The target is the MmcB family DNA repair protein from Phascolarctobacterium faecium.

Target sequence: MTEVEIQKRIAYQFGLINGNIVLPNVFLPAGRCGQYEADLLYITPKRYCTEIEIKISMADFKADLKKKIYHTSDIVRNFYYAFPHELYQENSTEINQILSDSDAGIMAVKDFQGRCVRILRDPKPRRHIEPIKEQKLYDLLRIGCMKWYTANRM

Starting minibinder sequence: NSGSPKELRRKAREIVAAHGKFETAEAYMQYVKDQRKAGKLSLKDANAFVTFFIFELMEYVAAGDKEKALQYTRVYFEAAEIQKEMRKEAQ

Backbone model:
């Protein structure tokens, strides 16, 4: 499965099925002046944000672990790694060992329509993170909705 | 195939239109609440309204209409909560 195919599966399940708003490839603030691109951001009815980082190879997953500012946004309450189902099955012991001290949740994504995302481990939430305000929600919608249209993901 | 976002939107618009055409996001949502209270809202109807609301919010975002985009965002979230409750009841 490609990254975009995984994005669509997650967006379908957490968006249309589970009633969140899911946005692809949005830049999130990190520290005072930094930012990074999230693969997916989903926003709950109470406006809590969850970031999802998609890894389609073990090499890319291990490289991600070295990036200090990534996945540190002060608007993100929950963080998940998402893997293709097959990648997780083949590497589950190593993935869980690497993430043993991490607050990250784990998703596995299967290649079919419907409920194709399995939550393998819940994240430990960053409890100090407040819900985003409606102005920030609108700003993220403008960026994220345009990326759905531009990429022909819709 | 029939699973495309365009086809999902078209089907949702047909179902919602069969219920009526309303002027505002709030009017659509009040209708949904009234139908649910009266026992006249099916799960198929709820799914259609949720789908209709998310596509309306996306269209208003694309049009630069912040006020309507946020109005439809709020009703999307409200309808999604009703949909979740109805799924639980069906189990």
């Amino acid at each position: 499965m490609t990254e975009v195919e995984i994005q669509k599966r997650i967006a379908y399940q957490f968006g249309l099925i589970n009633g969140n708003i899911v946005l692809p490839n949005v830049f999130l603030p990190a520290g005072r002046c930094g930012q990074y691109e999230a693969d997916l951001l989903y926003i709950t009815p109470k406006r809590y944000c969850t970031e999802i980082e998609i890894k389609i190879s073990m090499a890319d997953f291990k490289a991600d672990l070295k990036k200090k500012i990534y996945h540190t946004s002060d608007i993100v309450r929950n963080f998940y790694y998402a893997f293709p189902h097959e990648l997780y099955q083949e590497n589950s012991t190593e993935i869980n060992q690497i993430l043993s001290d991490s607050d990250a949740g784990i998703m596995a994504v299967k290649d079919f329509q419907g409920r194709c995302v399995r939550i393998l481990r819940d994240p430990k939430p960053r409890r100090h993170i407040e819900p985003i305000k409606e102005q920030k929600l609108y700003d993220l919608l403008r960026i994220g909705c345009m990326k759905w249209y531009t990429a022909n993901r819709m | 195939n029939s699973g495309s976002p365009k086809e999902l939107r078209r089907k949702a618009r047909e179902i919602v239109a069969a219920h009526g055409k309303f002027e505002t996001a709030e009017a659509y949502m009040q209708y949904v609440k009234d139908q649910r209270k009266a026992g006249k809202l099916s799960l198929k109807d709820a799914n259609a309204f949720v789908t209709f609301f998310i596509f309306e919010l996306m269209e208003y975002v694309a049009a630069g209409d912040k006020e309507k985009a946020l109005q439809y965002t709020r009703v999307y979230f409200e309808a999604a909560e009703i949909q979740k409750e109805m799924r639980k009841e069906a189990q």

All structures and binding outcomes described here are computed predictions, and none comes from an experiment.

## Mutant 1: A27E+M58F

In the binder, Ala27 of helix 2 makes no steady contact, while Met58 of helix 3 rests against the target's Met154. Mutating both is predicted to enhance binding, and the mutant becomes the template, the design on which further mutations are made. Phe58 packs against the target's Cys145 and Trp148, whereas Glu27 stays off the interface. An aromatic ring suiting this hydrophobic patch is the likelier explanation, although the mutations are not tested separately.

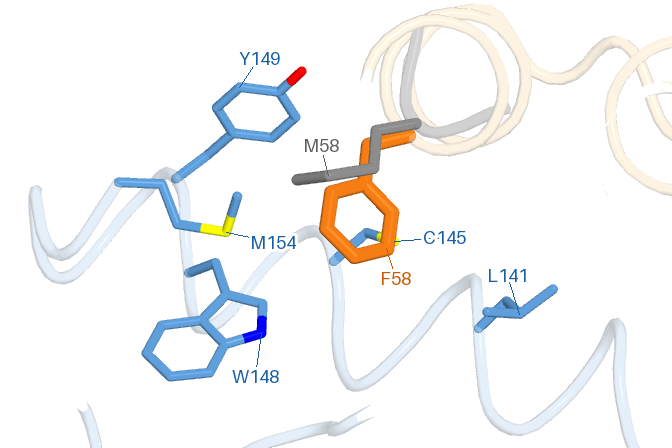
M58F among the target's Leu141, Cys145, Trp148, Tyr149 and Met154, with the old side chain gray, the new one orange and target residues blue. These views use one predicted model apiece and draw its polar contacts as dashes; the text goes by what most predictions agree on, which may be fewer bonds.

## Mutant 2: Q83R

Gln83, on binder helix 4, only grazes the target's Leu16 and Ile17. The predictions class Q83R as strongly affinity-enhancing, and it joins the template. Arg83 hydrogen-bonds to the backbone of both residues, while binder Lys84 loses its contacts with the target's Asn18. Arginine's long, positive side chain probably suits the carbonyls exposed where this target helix ends.

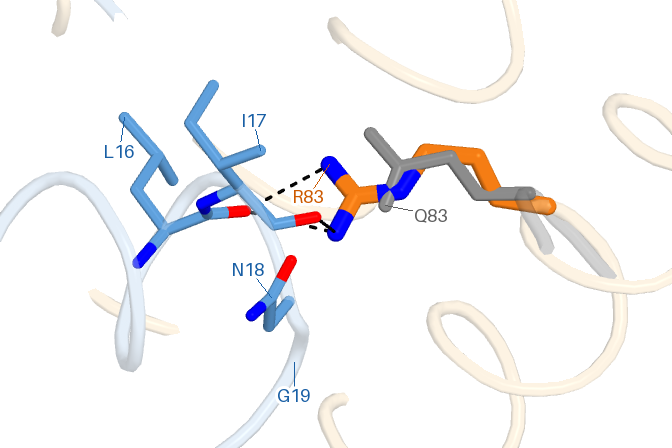
Q83R beside the target's Leu16, Ile17, Asn18 and Gly19.

## Mutant 3: T73N+R87Q

On helix 4, Thr73 brushes the target's Ile21, Leu137 and Leu141, and Arg87 hydrogen-bonds to the backbone of its Ile17. The double mutant is expected to bind far less tightly than the template and is discarded. Asn73 still skims Ile21 and Leu137, but Gln87 has no lasting contact. Either the lost hydrogen bond or a polar amide in hydrophobic surroundings could be responsible.

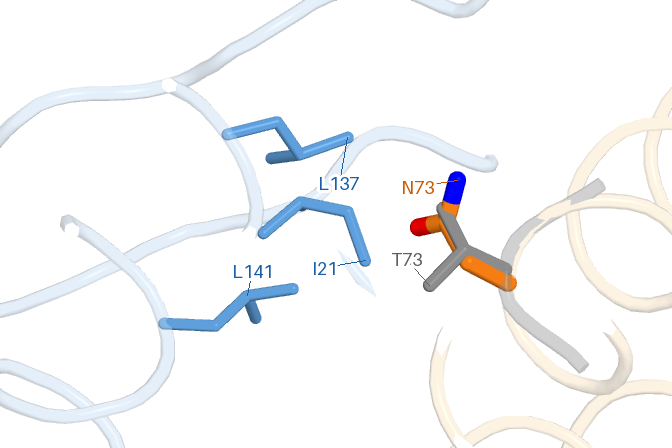
T73N near the target's Ile21, Leu137 and Leu141.

## Mutant 4: V75A

Val75 lies on helix 4 but has no steady contact with the target. With V75A, predicted binding is flat, and the template keeps valine. Alanine makes no contact either, so shortening the side chain presumably costs the interface little.

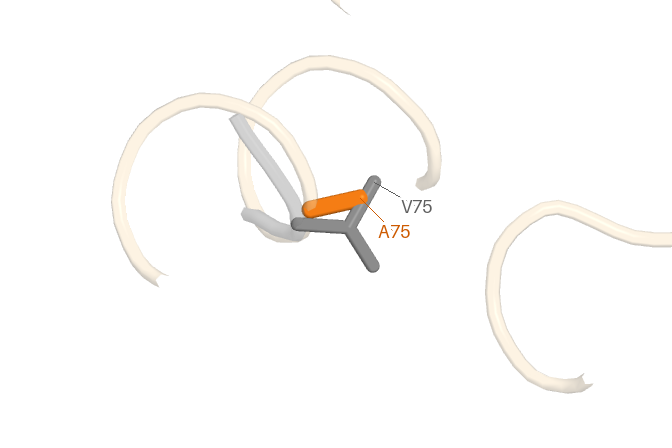
V75A, with no target residue near enough to draw.

## Mutant 5: V61Y+Y76L

Val61 of helix 3 sits against the target's Leu141, Arg142 and Cys145. Binder Tyr76, on helix 4, covers the target's Gly19, Asn20 and Ile21 and hydrogen-bonds to the backbone of Gly15 and Asn20. V61Y+Y76L is a large predicted loss for binding and is dropped. The mutant cannot be placed reliably on the target. Tyrosine may be too bulky at 61, and leucine at 76 lacks a hydrogen-bonding side chain, but their effects cannot be separated.

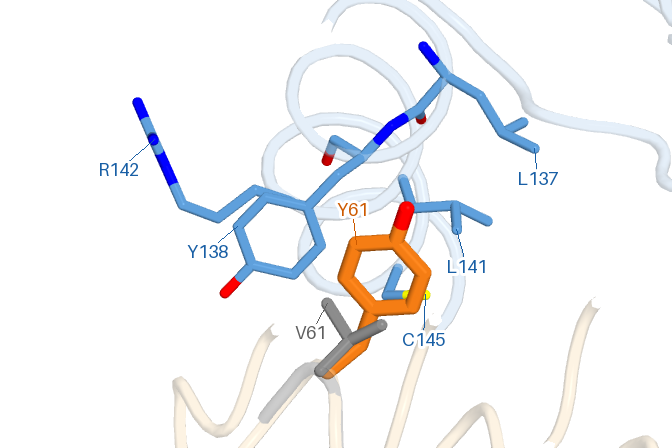
V61Y, laid onto the earlier design's pose, by the target's Leu137, Tyr138, Leu141, Arg142 and Cys145.

## Mutant 6: G3L+K44R

Neither Gly3, in a binder loop, nor Lys44, on helix 3, touches the target consistently. Mutating both has no net effect on modelled binding, and the template stands. The new residues also stay clear of the target, which probably explains the tolerance.

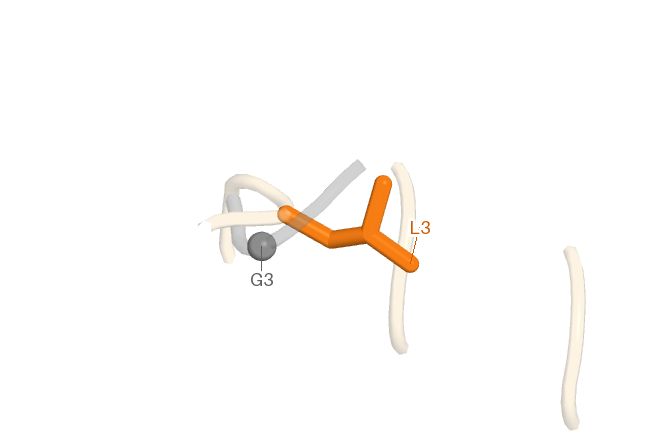
G3L, with no target residue close enough to show.

## Mutant 7: Y76T+R87V

Binder Tyr76 and Arg87 both hydrogen-bond to the target's backbone between Gly15 and Asn20, and the tyrosine also packs along Gly19 to Ile21. This mutant is predicted to be strongly affinity-reducing and is not kept. No dependable binding arrangement emerges. Both replacements are probably too short to preserve those bonds, and being beta-branched they may also strain helix 4.

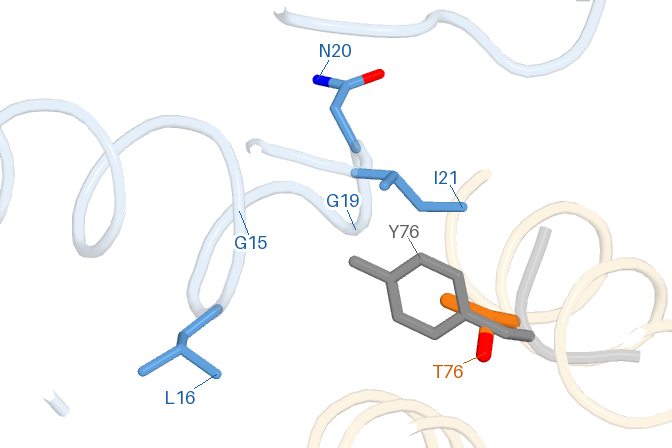
Y76T next to the target's Gly15, Leu16, Gly19, Asn20 and Ile21.

## Mutant 8: R83E

The template's Arg83 bonds to the backbone of the target's Leu16 and Ile17. The R83E mutant is expected to bind much more weakly, so arginine stays. Glu83 merely brushes Leu16, and binder Arg87 loses its bond to Ile17 as well. A carboxylate cannot donate hydrogen bonds to carbonyls and may also draw Arg87 away.

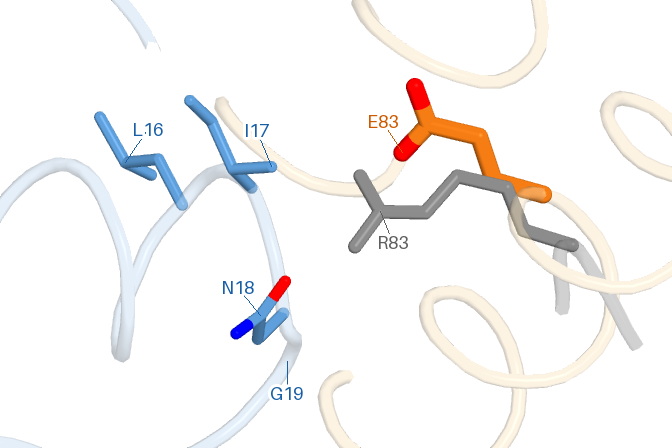
R83E facing the target's Leu16 to Gly19.

## Mutant 9: R83L

Here leucine replaces the same arginine, the partner of the target's Leu16 and Ile17. Predicted binding is sharply down, and the template is unchanged. Leu83 finds no steady contact, and new packing of binder Pro5, Phe55 and Phe58 on the target's Met154 does not compensate. Since glutamine, glutamate and leucine all fare far worse than arginine, the position appears to need a long hydrogen-bond donor.

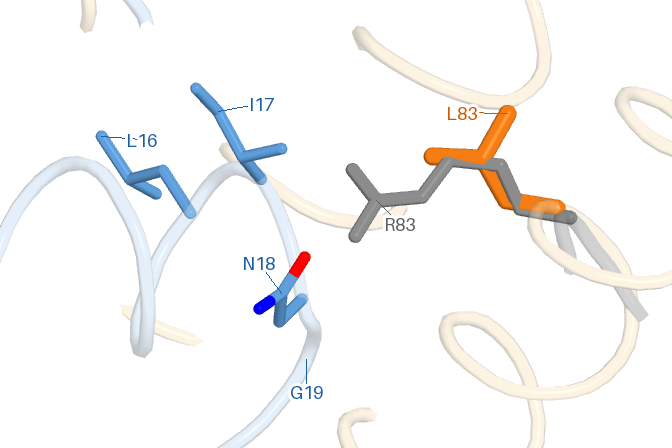
R83L opposite the target's Leu16 to Gly19.

## Mutant 10: F77Q

Phe77 of helix 4 nestles among the target's Asn20, Ile21, Thr44 and Pro45. F77Q is a major computed loss for binding and is rejected. Gln77 retains only Pro45, although binder Thr73 now packs on Ile21. A flexible polar chain probably cannot fill the space the ring occupies.

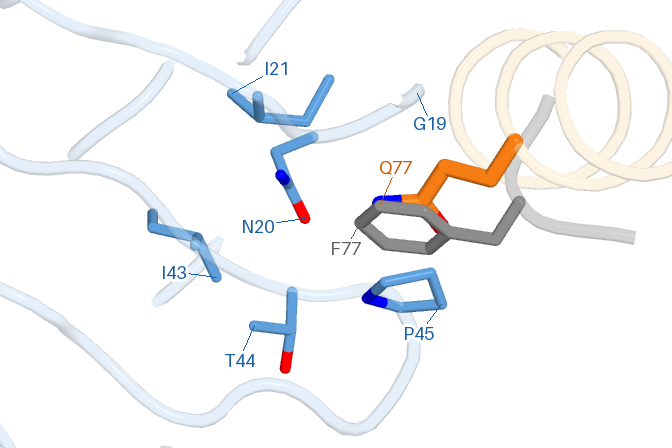
F77Q among the target's Asn20, Ile21, Thr44 and Pro45.

## Mutant 11: R74K

Arg74, on helix 4, forms a salt bridge with the target's Glu134. Changing it to lysine has essentially no predicted effect on binding, and the template retains arginine. Lys74 holds no steady contact, and binder Leu57 shifts from the target's Leu141 to Ile21. The salt bridge therefore seems to contribute little.

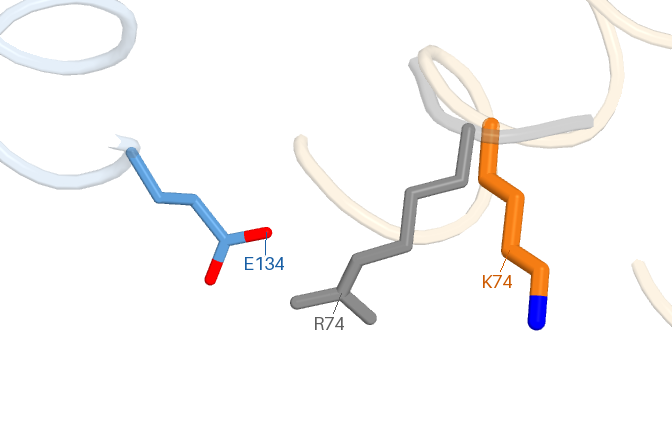
R74K near the target's Glu134.

## Mutant 12: V61L+F77Y

Binder Val61 contacts the target's Leu141, Arg142 and Cys145, and Phe77 its Asn20, Ile21, Thr44 and Pro45. The mutant is computed to be affinity-reducing and is set aside. Both positions nevertheless keep their partners and gain more: Leu61 reaches Tyr138 and forms a backbone hydrogen bond with Arg142, while Tyr77 bonds to the backbone of Ile43 and Thr44. Binder Leu57 loses the target's Leu141, and Ile54 gains its Ile21. These contacts do not readily explain the decline, and neither mutation can be singled out.

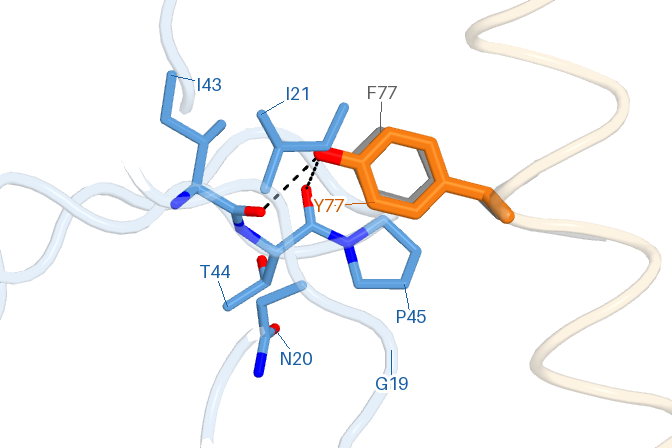
F77Y beside the target's Asn20, Ile21, Ile43, Thr44 and Pro45.

## Mutant 13: F58L

The template's Phe58 packs against the target's Cys145. F58L is expected to bind less tightly, so phenylalanine remains. Leu58 still meets Cys145, but neighboring Leu57 loses the target's Leu141. The larger, flat ring plausibly fills this surface better, consistent with the earlier result for methionine.

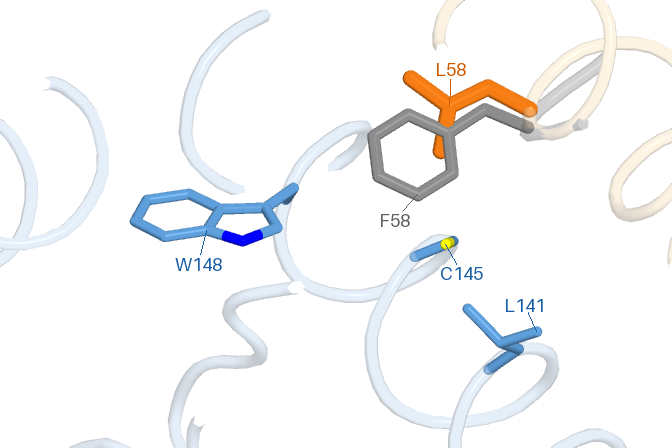
F58L against the target's Leu141, Cys145 and Trp148.

## Mutant 14: L8W

Leu8, on binder helix 1, makes only glancing contact with the target's Leu16. For L8W, modelled binding is level, and the mutation is not carried forward. Trp8 packs against the target's Tyr12 and Leu16, and binder Phe55 gains its Met154. The contacts alone do not explain why this extra packing brings no benefit.

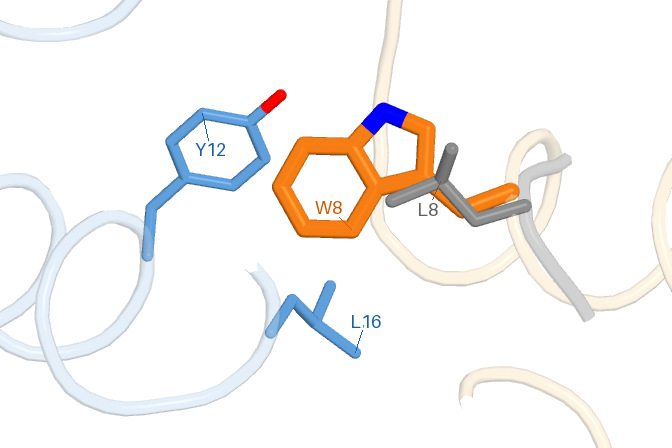
L8W alongside the target's Tyr12 and Leu16.

## Mutant 15: I54H

Ile54 of helix 3 lightly touches the target's Leu16 and Asn20. I54H is a predicted gain for binding and enters the template. His54 packs against Leu16, and three other binder residues gain target contacts: Pro5 with Met154, Phe55 with Leu16 and Phe58 with Leu23. The flat imidazole may let helix 3 settle more closely onto the target.

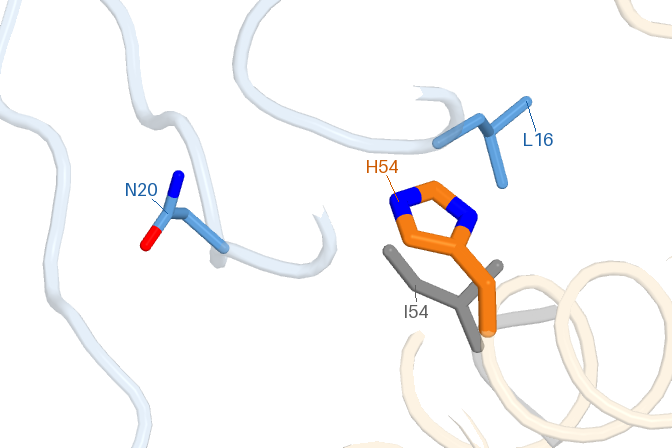
I54H by the target's Leu16 and Asn20.

## Mutant 16: F77V

In the new template, Phe77 still lies among the target's Asn20, Ile21, Thr44 and Pro45. Changing it to valine is predicted to impair binding severely, and phenylalanine is kept. The mutant has no reliable position on the target. Together with the glutamine result, this suggests that the site needs the size and shape of a ring, and that hydrophobicity alone is insufficient.

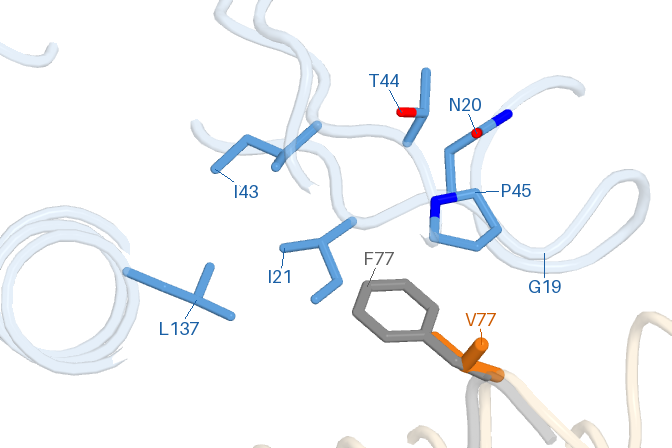
F77V amid the target's Asn20, Ile21, Thr44, Pro45 and Leu137.

## The resulting design

The best design is mutant 15, which carries A27E+I54H+M58F+Q83R. It is predicted to bind far better than the starting binder, and its interface is modelled with confidence.

Final sequence: NSGSPKELRRKAREIVAAHGKFETAEEYMQYVKDQRKAGKLSLKDANAFVTFFHFELFEYVAAGDKEKALQYTRVYFEAAEIRKEMRKEAQ

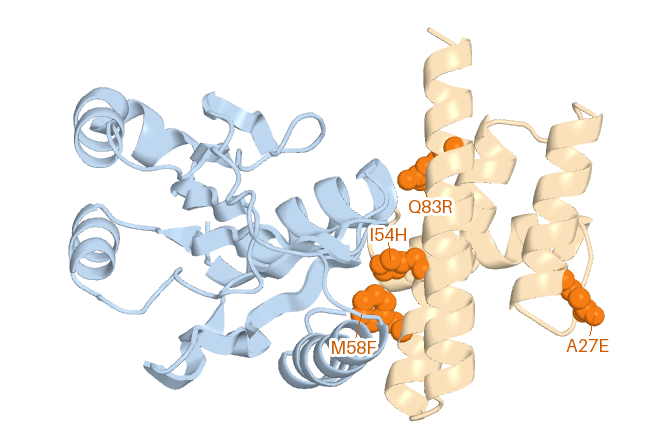
The final complex, with the target pale blue, the binder pale orange and the side chains that differ from the start as orange spheres.

## What the target wants from a binder

The predictions favor a binder whose helix 4 combines hydrogen-bond donors with aromatic packing. The clearest preferences are arginine at 83, reaching the backbone of the target's Leu16 and Ile17, and phenylalanine at 77, set against its Asn20, Ile21, Thr44 and Pro45. Binder Tyr76 and Arg87 add backbone hydrogen bonds and appear worth keeping, although each is mutated only alongside another position.

On helix 3, the predictions favor phenylalanine at 58, against the target's Leu23, Leu141, Cys145 and Trp148, and histidine at 54, against its Leu16. Compact valine is the safest choice at 61, since both larger replacements occur in double mutants with weaker predicted binding. Positions 3, 8, 44, 74 and 75 tolerate the changes tried.

The predictions disfavor acidic or aliphatic residues at 83, glutamine or valine at 77, and leucine at 58. Additional contacts do not by themselves improve predicted binding: what seems to count is a close fit to the target's hydrophobic patches and donors long enough to reach its exposed backbone.